# Editing a nanobody against a DUF4287 protein

The target is a DUF4287 domain-containing protein from Chloroflexota.

Target sequence: MSALDQTVQTQLESIQAQLGMSLADVAELVKRTGLTRQGDIRWMLEREYGIKHGDAKMLVSVLFESHQQVAI

Starting nanobody, numbered sequentially: DVQLVESGGGLVQAGGSLGLSCAASGTSFTVKIPGWYRQAPGKQREMVATSTRGGTTNYADSAKGRFTISRDNAKNTVYLQMNSLKPEDTAVYYCNYWLRREGAGPEDYWGQGTQVTVSS

Predicted structure:
Amino acid sequence: MSALDQTVQTQLESIQAQLGMSLADVAELVKRTGLTRQGDIRWMLEREYGIKHGDAKMLVSVLFESHQQVAI
Amino acid sequence: DVQLVESGGGLVQAGGSLGLSCAASGTSFTVKIPGWYRQAPGKQREMVATSTRGGTTNYADSAKGRFTISRDNAKNTVYLQMNSLKPEDTAVYYCNYWLRREGAGPEDYWGQGTQVTVSS
């Protein structure tokens, strides 16, 4: 696990703690909003959940990568 | 503990309108996504409309243009205004709150359901 991967994991854990939601919970939140464009999702997270721009950008990027890796 | 109470169902002629409401009561919870679902006999429950507290709405294709979800965040109440009703809209309508209790992740809470019947 690279130093960059460690930094990303630490950031993700901080975001999840801030939200009180796991990554799976965040994915479910996004699904229920019906938003599909990454920009719209980032804006919603920033506006409605107070997530900093950089954190929202990283969170959405990770969610889209995870979705691609999980067929079911 | 969280309790959901739906109201507003009933019998209506095709082309008519109905308004549904659902209030969530209890302590120590945060609503993430209120919404409306429906289940016709012999079919799976399906999403009709959802809303975030900030006003981001999502509608099933069958509801777009005819149904409007709204909410009163102060009362933890969600509404569904249904216009131009069709017999195909006949179902039990359930409100759903995807909400977080202190110390837990979000979970689904469901109302008892209210029957909507649309006659031709």

All structures and binding effects described here are computed predictions that only experiments could confirm.

## 1. Mutant P106K

Pro106, in the binder's CDR3 loop, rests against target Met21 and Asp25. Replacing it with lysine is predicted to diminish binding, so the starting design remains the parent. The mutant cannot be placed reliably on the target. Although lysine could in principle pair with Asp25, its long side chain may not fit here.

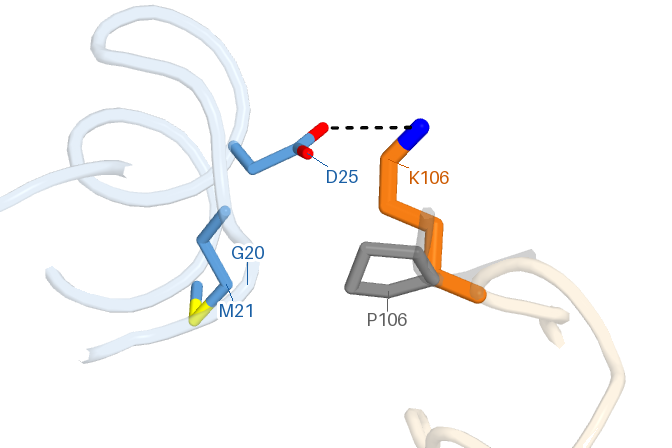
P106K beside target Gly20, Met21 and Asp25, with the old side chain gray, the new one orange and target residues blue. Dashes in these pictures mark polar contacts in a single prediction; some don't hold up in repeat predictions, and the text doesn't count them.

## 2. Mutant N58D

This edit puts a negative charge on CDR2 residue Asn58, which lies against target Thr33 and Gly34. Predicted binding is reduced, and the docking becomes uncertain. Aspartate has nearly the same shape as asparagine, so the cause is probably its charge or the loss of the amide's hydrogen-bond donor.

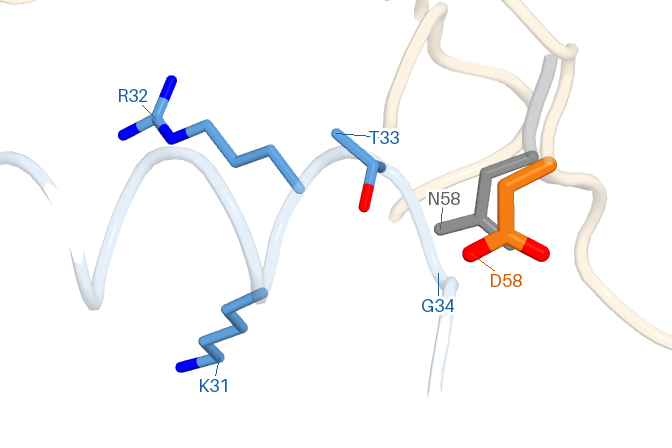
N58D, overlaid on the parent's pose, near target Arg32, Thr33 and Gly34.

## 3. Mutant N96E

Asn96 in CDR3, which hydrogen-bonds to target Arg32, becomes glutamate. The mutant is predicted to bind more weakly, and no dependable complex emerges. Opposite charges help only when the geometry allows, and glutamate may be too long to meet the arginine as asparagine does.

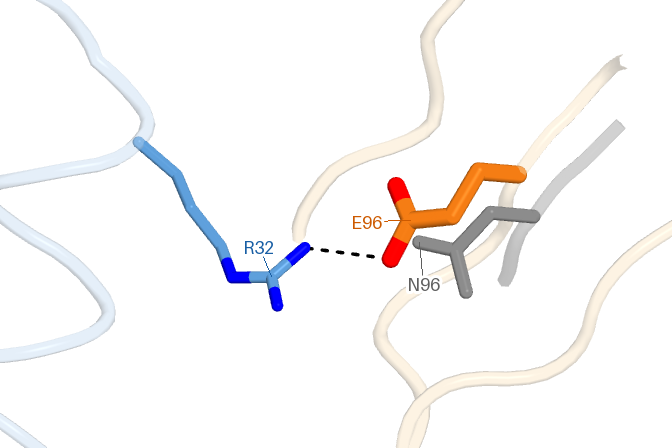
N96E beside target Arg32.

## 4. Mutant D108N

Asp108 in CDR3 forms a salt bridge with target Arg32, and asparagine removes its charge. Predicted binding is essentially unchanged, and the parent is kept. Asn108 hydrogen-bonds to Arg32, which suggests that a neutral polar partner suffices. Elsewhere, binder Thr52 gains contact with target Thr33, and the backbone of binder Gly54 hydrogen-bonds to target Glu48.

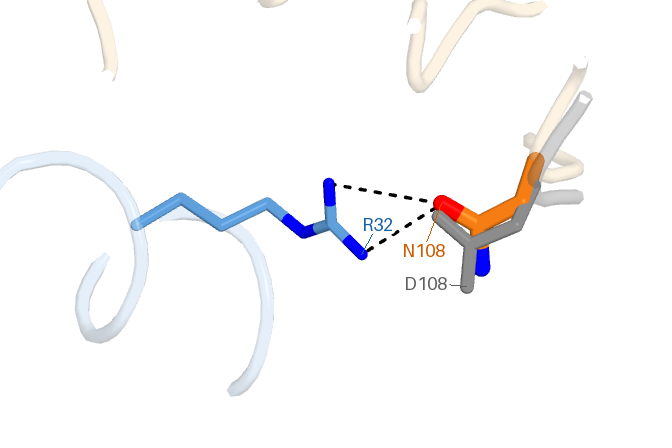
D108N beside target Arg32.

## 5. Mutant W98I

Trp98 in CDR3 spreads across target Met21, Asp25, Glu28, Leu29 and Arg32. Exchanging it for isoleucine is predicted to diminish binding sharply. The model finds no convincing placement for the mutant. A short, branched side chain probably cannot cover this helix face as a flat ring does.

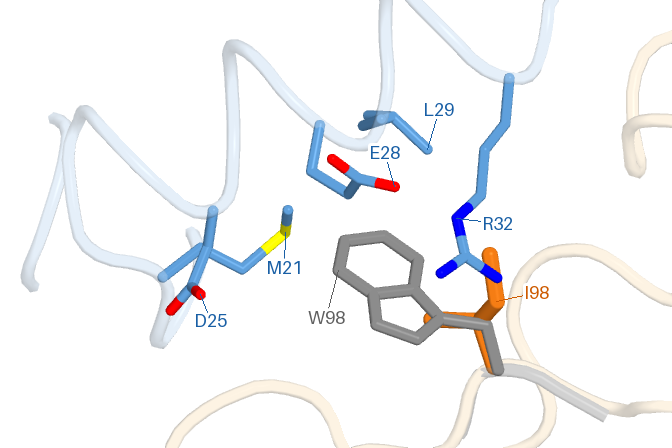
W98I, overlaid on the parent's pose, with target Met21, Asp25, Glu28, Leu29 and Arg32.

## 6. Mutant P106S

Serine replaces binder Pro106, the neighbor of target Met21 and Asp25. Predicted binding stays about level, and the edit is not adopted. Ser106 only grazes Asp25, and binder Arg100 loses its packing against target Gly20. Proline's contacts thus seem dispensable when the replacement is small.

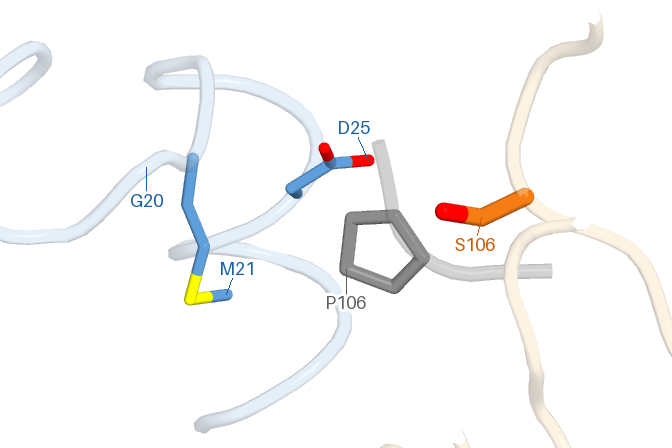
P106S near target Gly20, Met21 and Asp25.

## 7. Mutant R100Y

Arg100 in CDR3 lies against target Gly20 and hydrogen-bonds to its backbone. With tyrosine in its place, the nanobody is predicted to bind much more weakly. Its position on the target is no longer well defined. A rigid ring may be unable to reach the backbone as arginine's flexible chain and guanidinium group do.

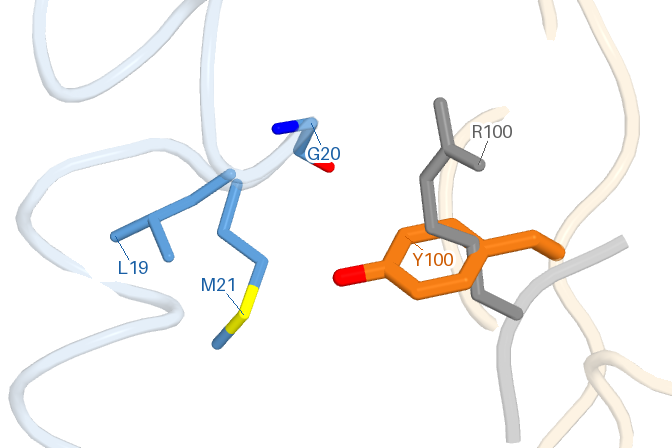
R100Y, overlaid on the parent's pose, near target Leu19, Gly20 and Met21.

## 8. Mutant T56R

Thr56 in CDR2, which touches target Leu35 and hydrogen-bonds to target Glu48, becomes arginine. The edit has little effect on predicted binding, so the parent stands. Arg56 keeps the Leu35 contact but loses the hydrogen bond. The extra contacts of binder Thr52 and Gly54 seen with D108N reappear and may compensate.

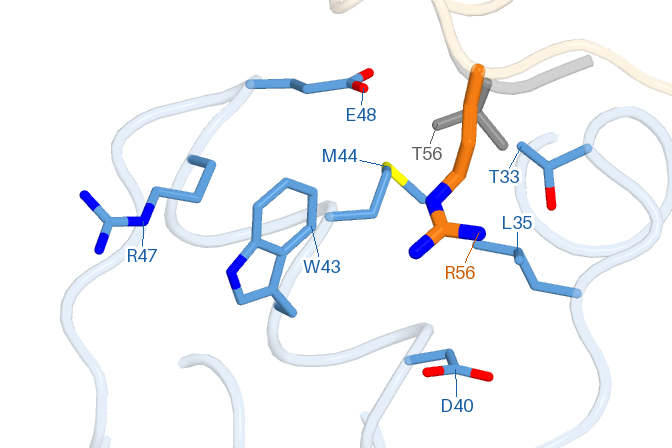
T56R among target residues including Leu35, Met44, Arg47 and Glu48.

## 9. Mutant K32I

The binder's Lys32, in CDR1, leans on target Met21. Changing it to isoleucine is predicted to boost binding, and this mutant becomes the parent.

Ile32 still touches Met21. Binder Thr52 meets target Thr33 and the binder's Gly54 backbone bonds to target Glu48, but these contacts also arise in mutants with no predicted gain. More likely, a hydrophobic side chain suits the nonpolar methionine better than a charged one, which is costly to shield from water.

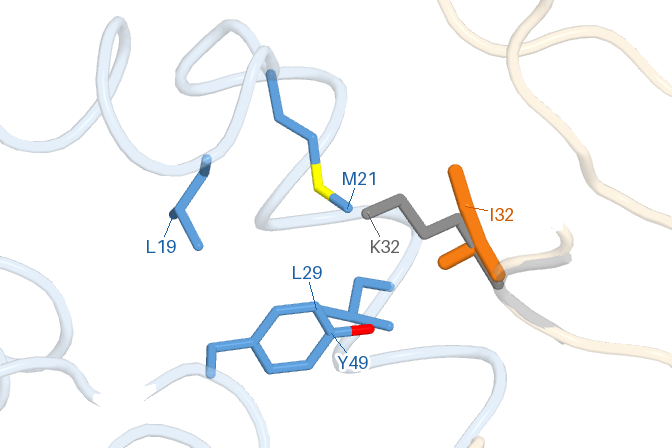
K32I with target Leu19, Met21, Leu29 and Tyr49.

## 10. Mutant T52W

In the new parent, CDR2 residue Thr52 touches target Thr33 and hydrogen-bonds to target Glu48. When it becomes tryptophan, predicted binding is reduced. Trp52 contacts target Thr33, Leu35, Met44 and Glu48, but the hydrogen bond is gone. The broader packing apparently does not make up for losing a small, well-placed hydroxyl.

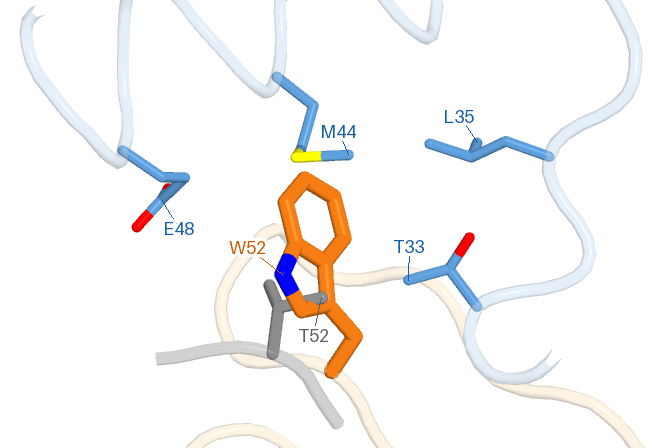
T52W with target Thr33, Leu35, Met44 and Glu48.

## 11. Mutant N96S

Binder Asn96, a hydrogen-bond partner of target Arg32, is shortened to serine. This edit is predicted to diminish binding. Ser96 makes no lasting contact with the target. Since the longer glutamate also fares poorly, asparagine seems to have the reach this position needs.

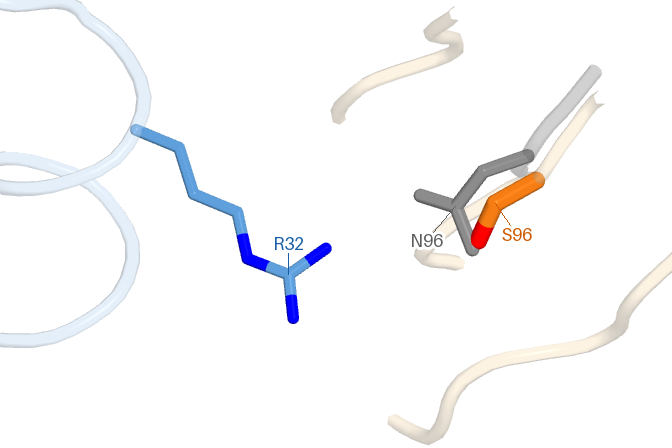
N96S beside target Arg32.

## 12. Mutant G55I

Gly55 in CDR2 only brushes target Glu48. With isoleucine here, the mutant is predicted to bind more tightly, and G55I joins K32I in the parent.

The backbone hydrogen bond to Glu48 now comes from binder Ile55 instead of Gly54. Binder Thr52 gains contact with target Met44 and Tyr49, and the backbone of binder Ile32 bonds to that tyrosine. The new side chain may therefore act indirectly, by changing how the loop sits.

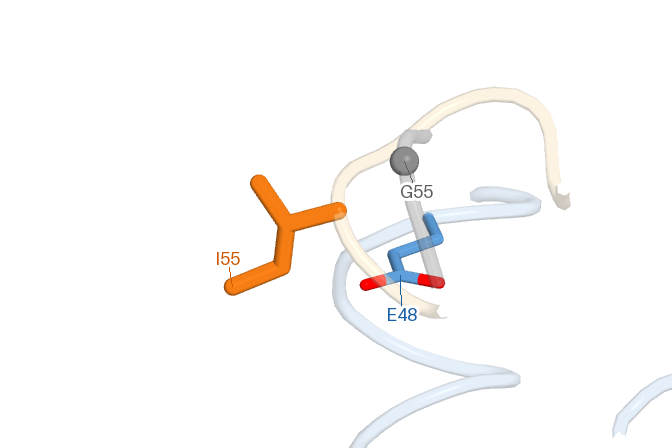
G55I beside target Glu48.

## 13. Mutant R100D

Aspartate reverses the charge of binder Arg100, which bonds to the backbone of target Gly20. Predicted binding is greatly reduced, and no trustworthy arrangement of the complex is found. Aspartate is short and cannot donate a hydrogen bond to a backbone carbonyl, which plausibly explains the loss.

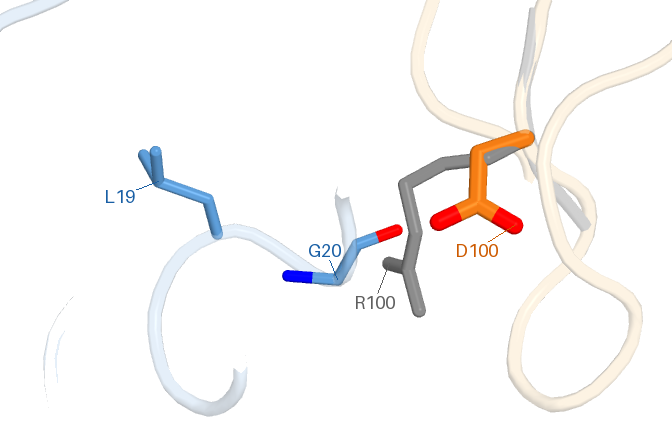
R100D, overlaid on the parent's pose, near target Leu19 and Gly20.

## 14. Mutant R100T

The same binder arginine, anchored on target Gly20, becomes the small, neutral threonine. The mutant is predicted to bind far more weakly, and its contacts cannot be assigned with confidence. Aromatic, acidic and small polar replacements all fall well short, suggesting a need for arginine's combination of length, positive charge and hydrogen-bond donors.

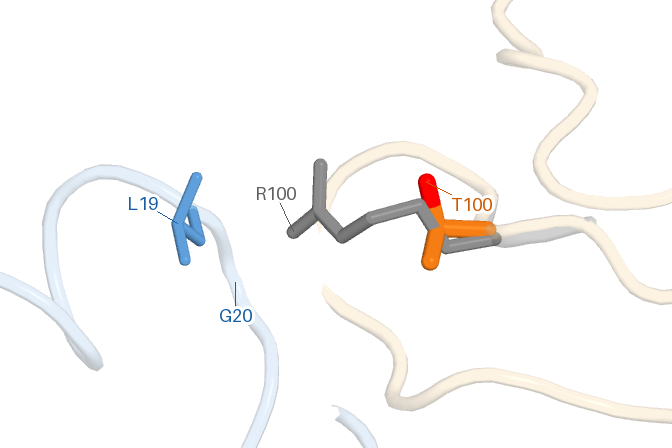
R100T, overlaid on the parent's pose, near target Leu19 and Gly20.

## 15. Mutant T52M

Binder Thr52 now sits against target Met44 and Tyr49 while bonding to Glu48. Methionine at this position is predicted to diminish binding.

Met52 touches target Leu29, Thr33, Met44, Glu48 and Tyr49 but, like tryptophan, loses the hydrogen bond. Although its CDR2 neighbors gain some contacts, binder Ile32 and Arg53 lose theirs with Tyr49, and binder Ile55 loses its bond to Glu48. The larger side chain probably displaces this network.

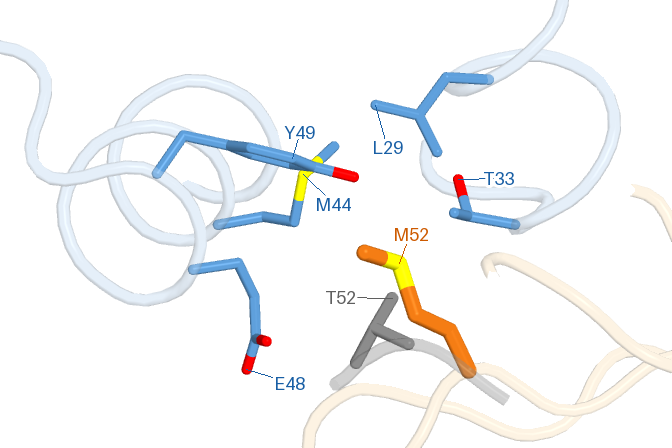
T52M with target Leu29, Thr33, Met44, Glu48 and Tyr49.

## 16. Mutant P106F

Phenylalanine takes the place of binder Pro106 against target Met21 and Asp25. Predicted binding is reduced by a wide margin. Phe106 touches the same residues, yet binder Ile32 loses its bond to target Tyr49, and binder Thr52 parts from target Met44 and Tyr49. Bulk here may shift the whole nanobody, consistent with serine being tolerated and lysine not.

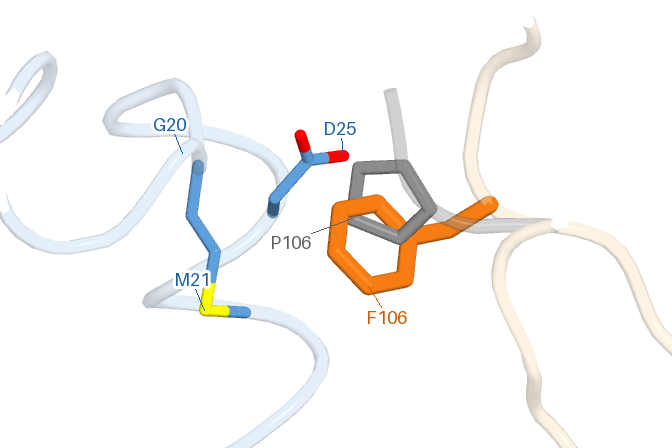
P106F near target Gly20, Met21 and Asp25.

## 17. Mutant W98F

Binder Trp98, which covers target Met21, Asp25, Glu28, Leu29 and Arg32, becomes phenylalanine. Predicted binding is improved, and the edit is carried forward.

Phe98 keeps Asp25, Glu28 and Arg32 but gives up Met21 and Leu29, while binder Ile32 now reaches Leu29. Given the result with isoleucine at position 98, a flat ring seems to be what matters, and the smaller ring may let Ile32 settle closer.

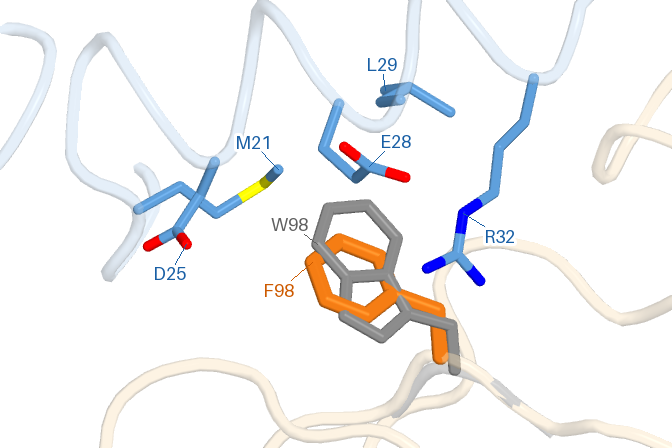
W98F with target Met21, Asp25, Glu28, Leu29 and Arg32.

## The final design and what the target favors

The best design combines K32I/G55I/W98F. It is predicted to bind much more tightly than the starting nanobody, with moderate confidence in the modelled interface.

Final sequence: DVQLVESGGGLVQAGGSLGLSCAASGTSFTVIIPGWYRQAPGKQREMVATSTRGITTNYADSAKGRFTISRDNAKNTVYLQMNSLKPEDTAVYYCNYFLRREGAGPEDYWGQGTQVTVSS

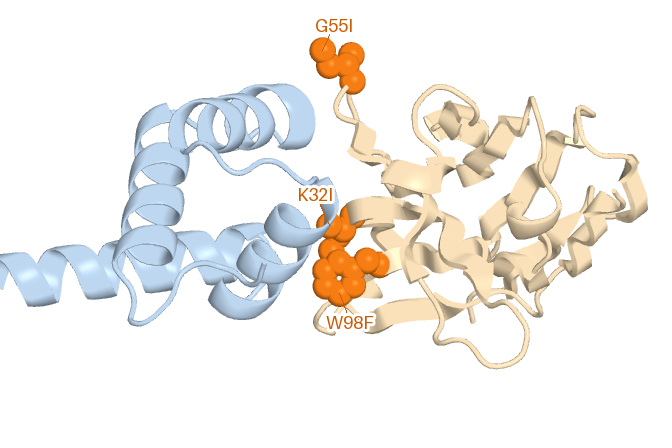
The final complex, with the target pale blue, the binder pale orange and side chains that differ from the start as orange spheres.

The predictions favor a binder that surrounds target Arg32. It should offer an aromatic ring at position 98, preferably phenylalanine, with asparagine at 96 and either aspartate or asparagine at 108. Binder Asn58, which bonds to the Arg32 backbone in the final model, is preferred to aspartate. Binder Ile33 and Thr50 also contact this arginine but are untested.

On one side, the predictions favor binder Arg100 at the target's Gly20 backbone and a hydrophobic Ile32 against target Met21 and Leu29. On the other, they favor binder Thr52 and Ile55, whose hydroxyl and backbone, respectively, can engage target Glu48. Binder position 56 accepts threonine or arginine.

They argue against replacing binder Arg100 or Asn96, removing the ring at 98, and placing large side chains at 52 or 106, even when these touch more of the target.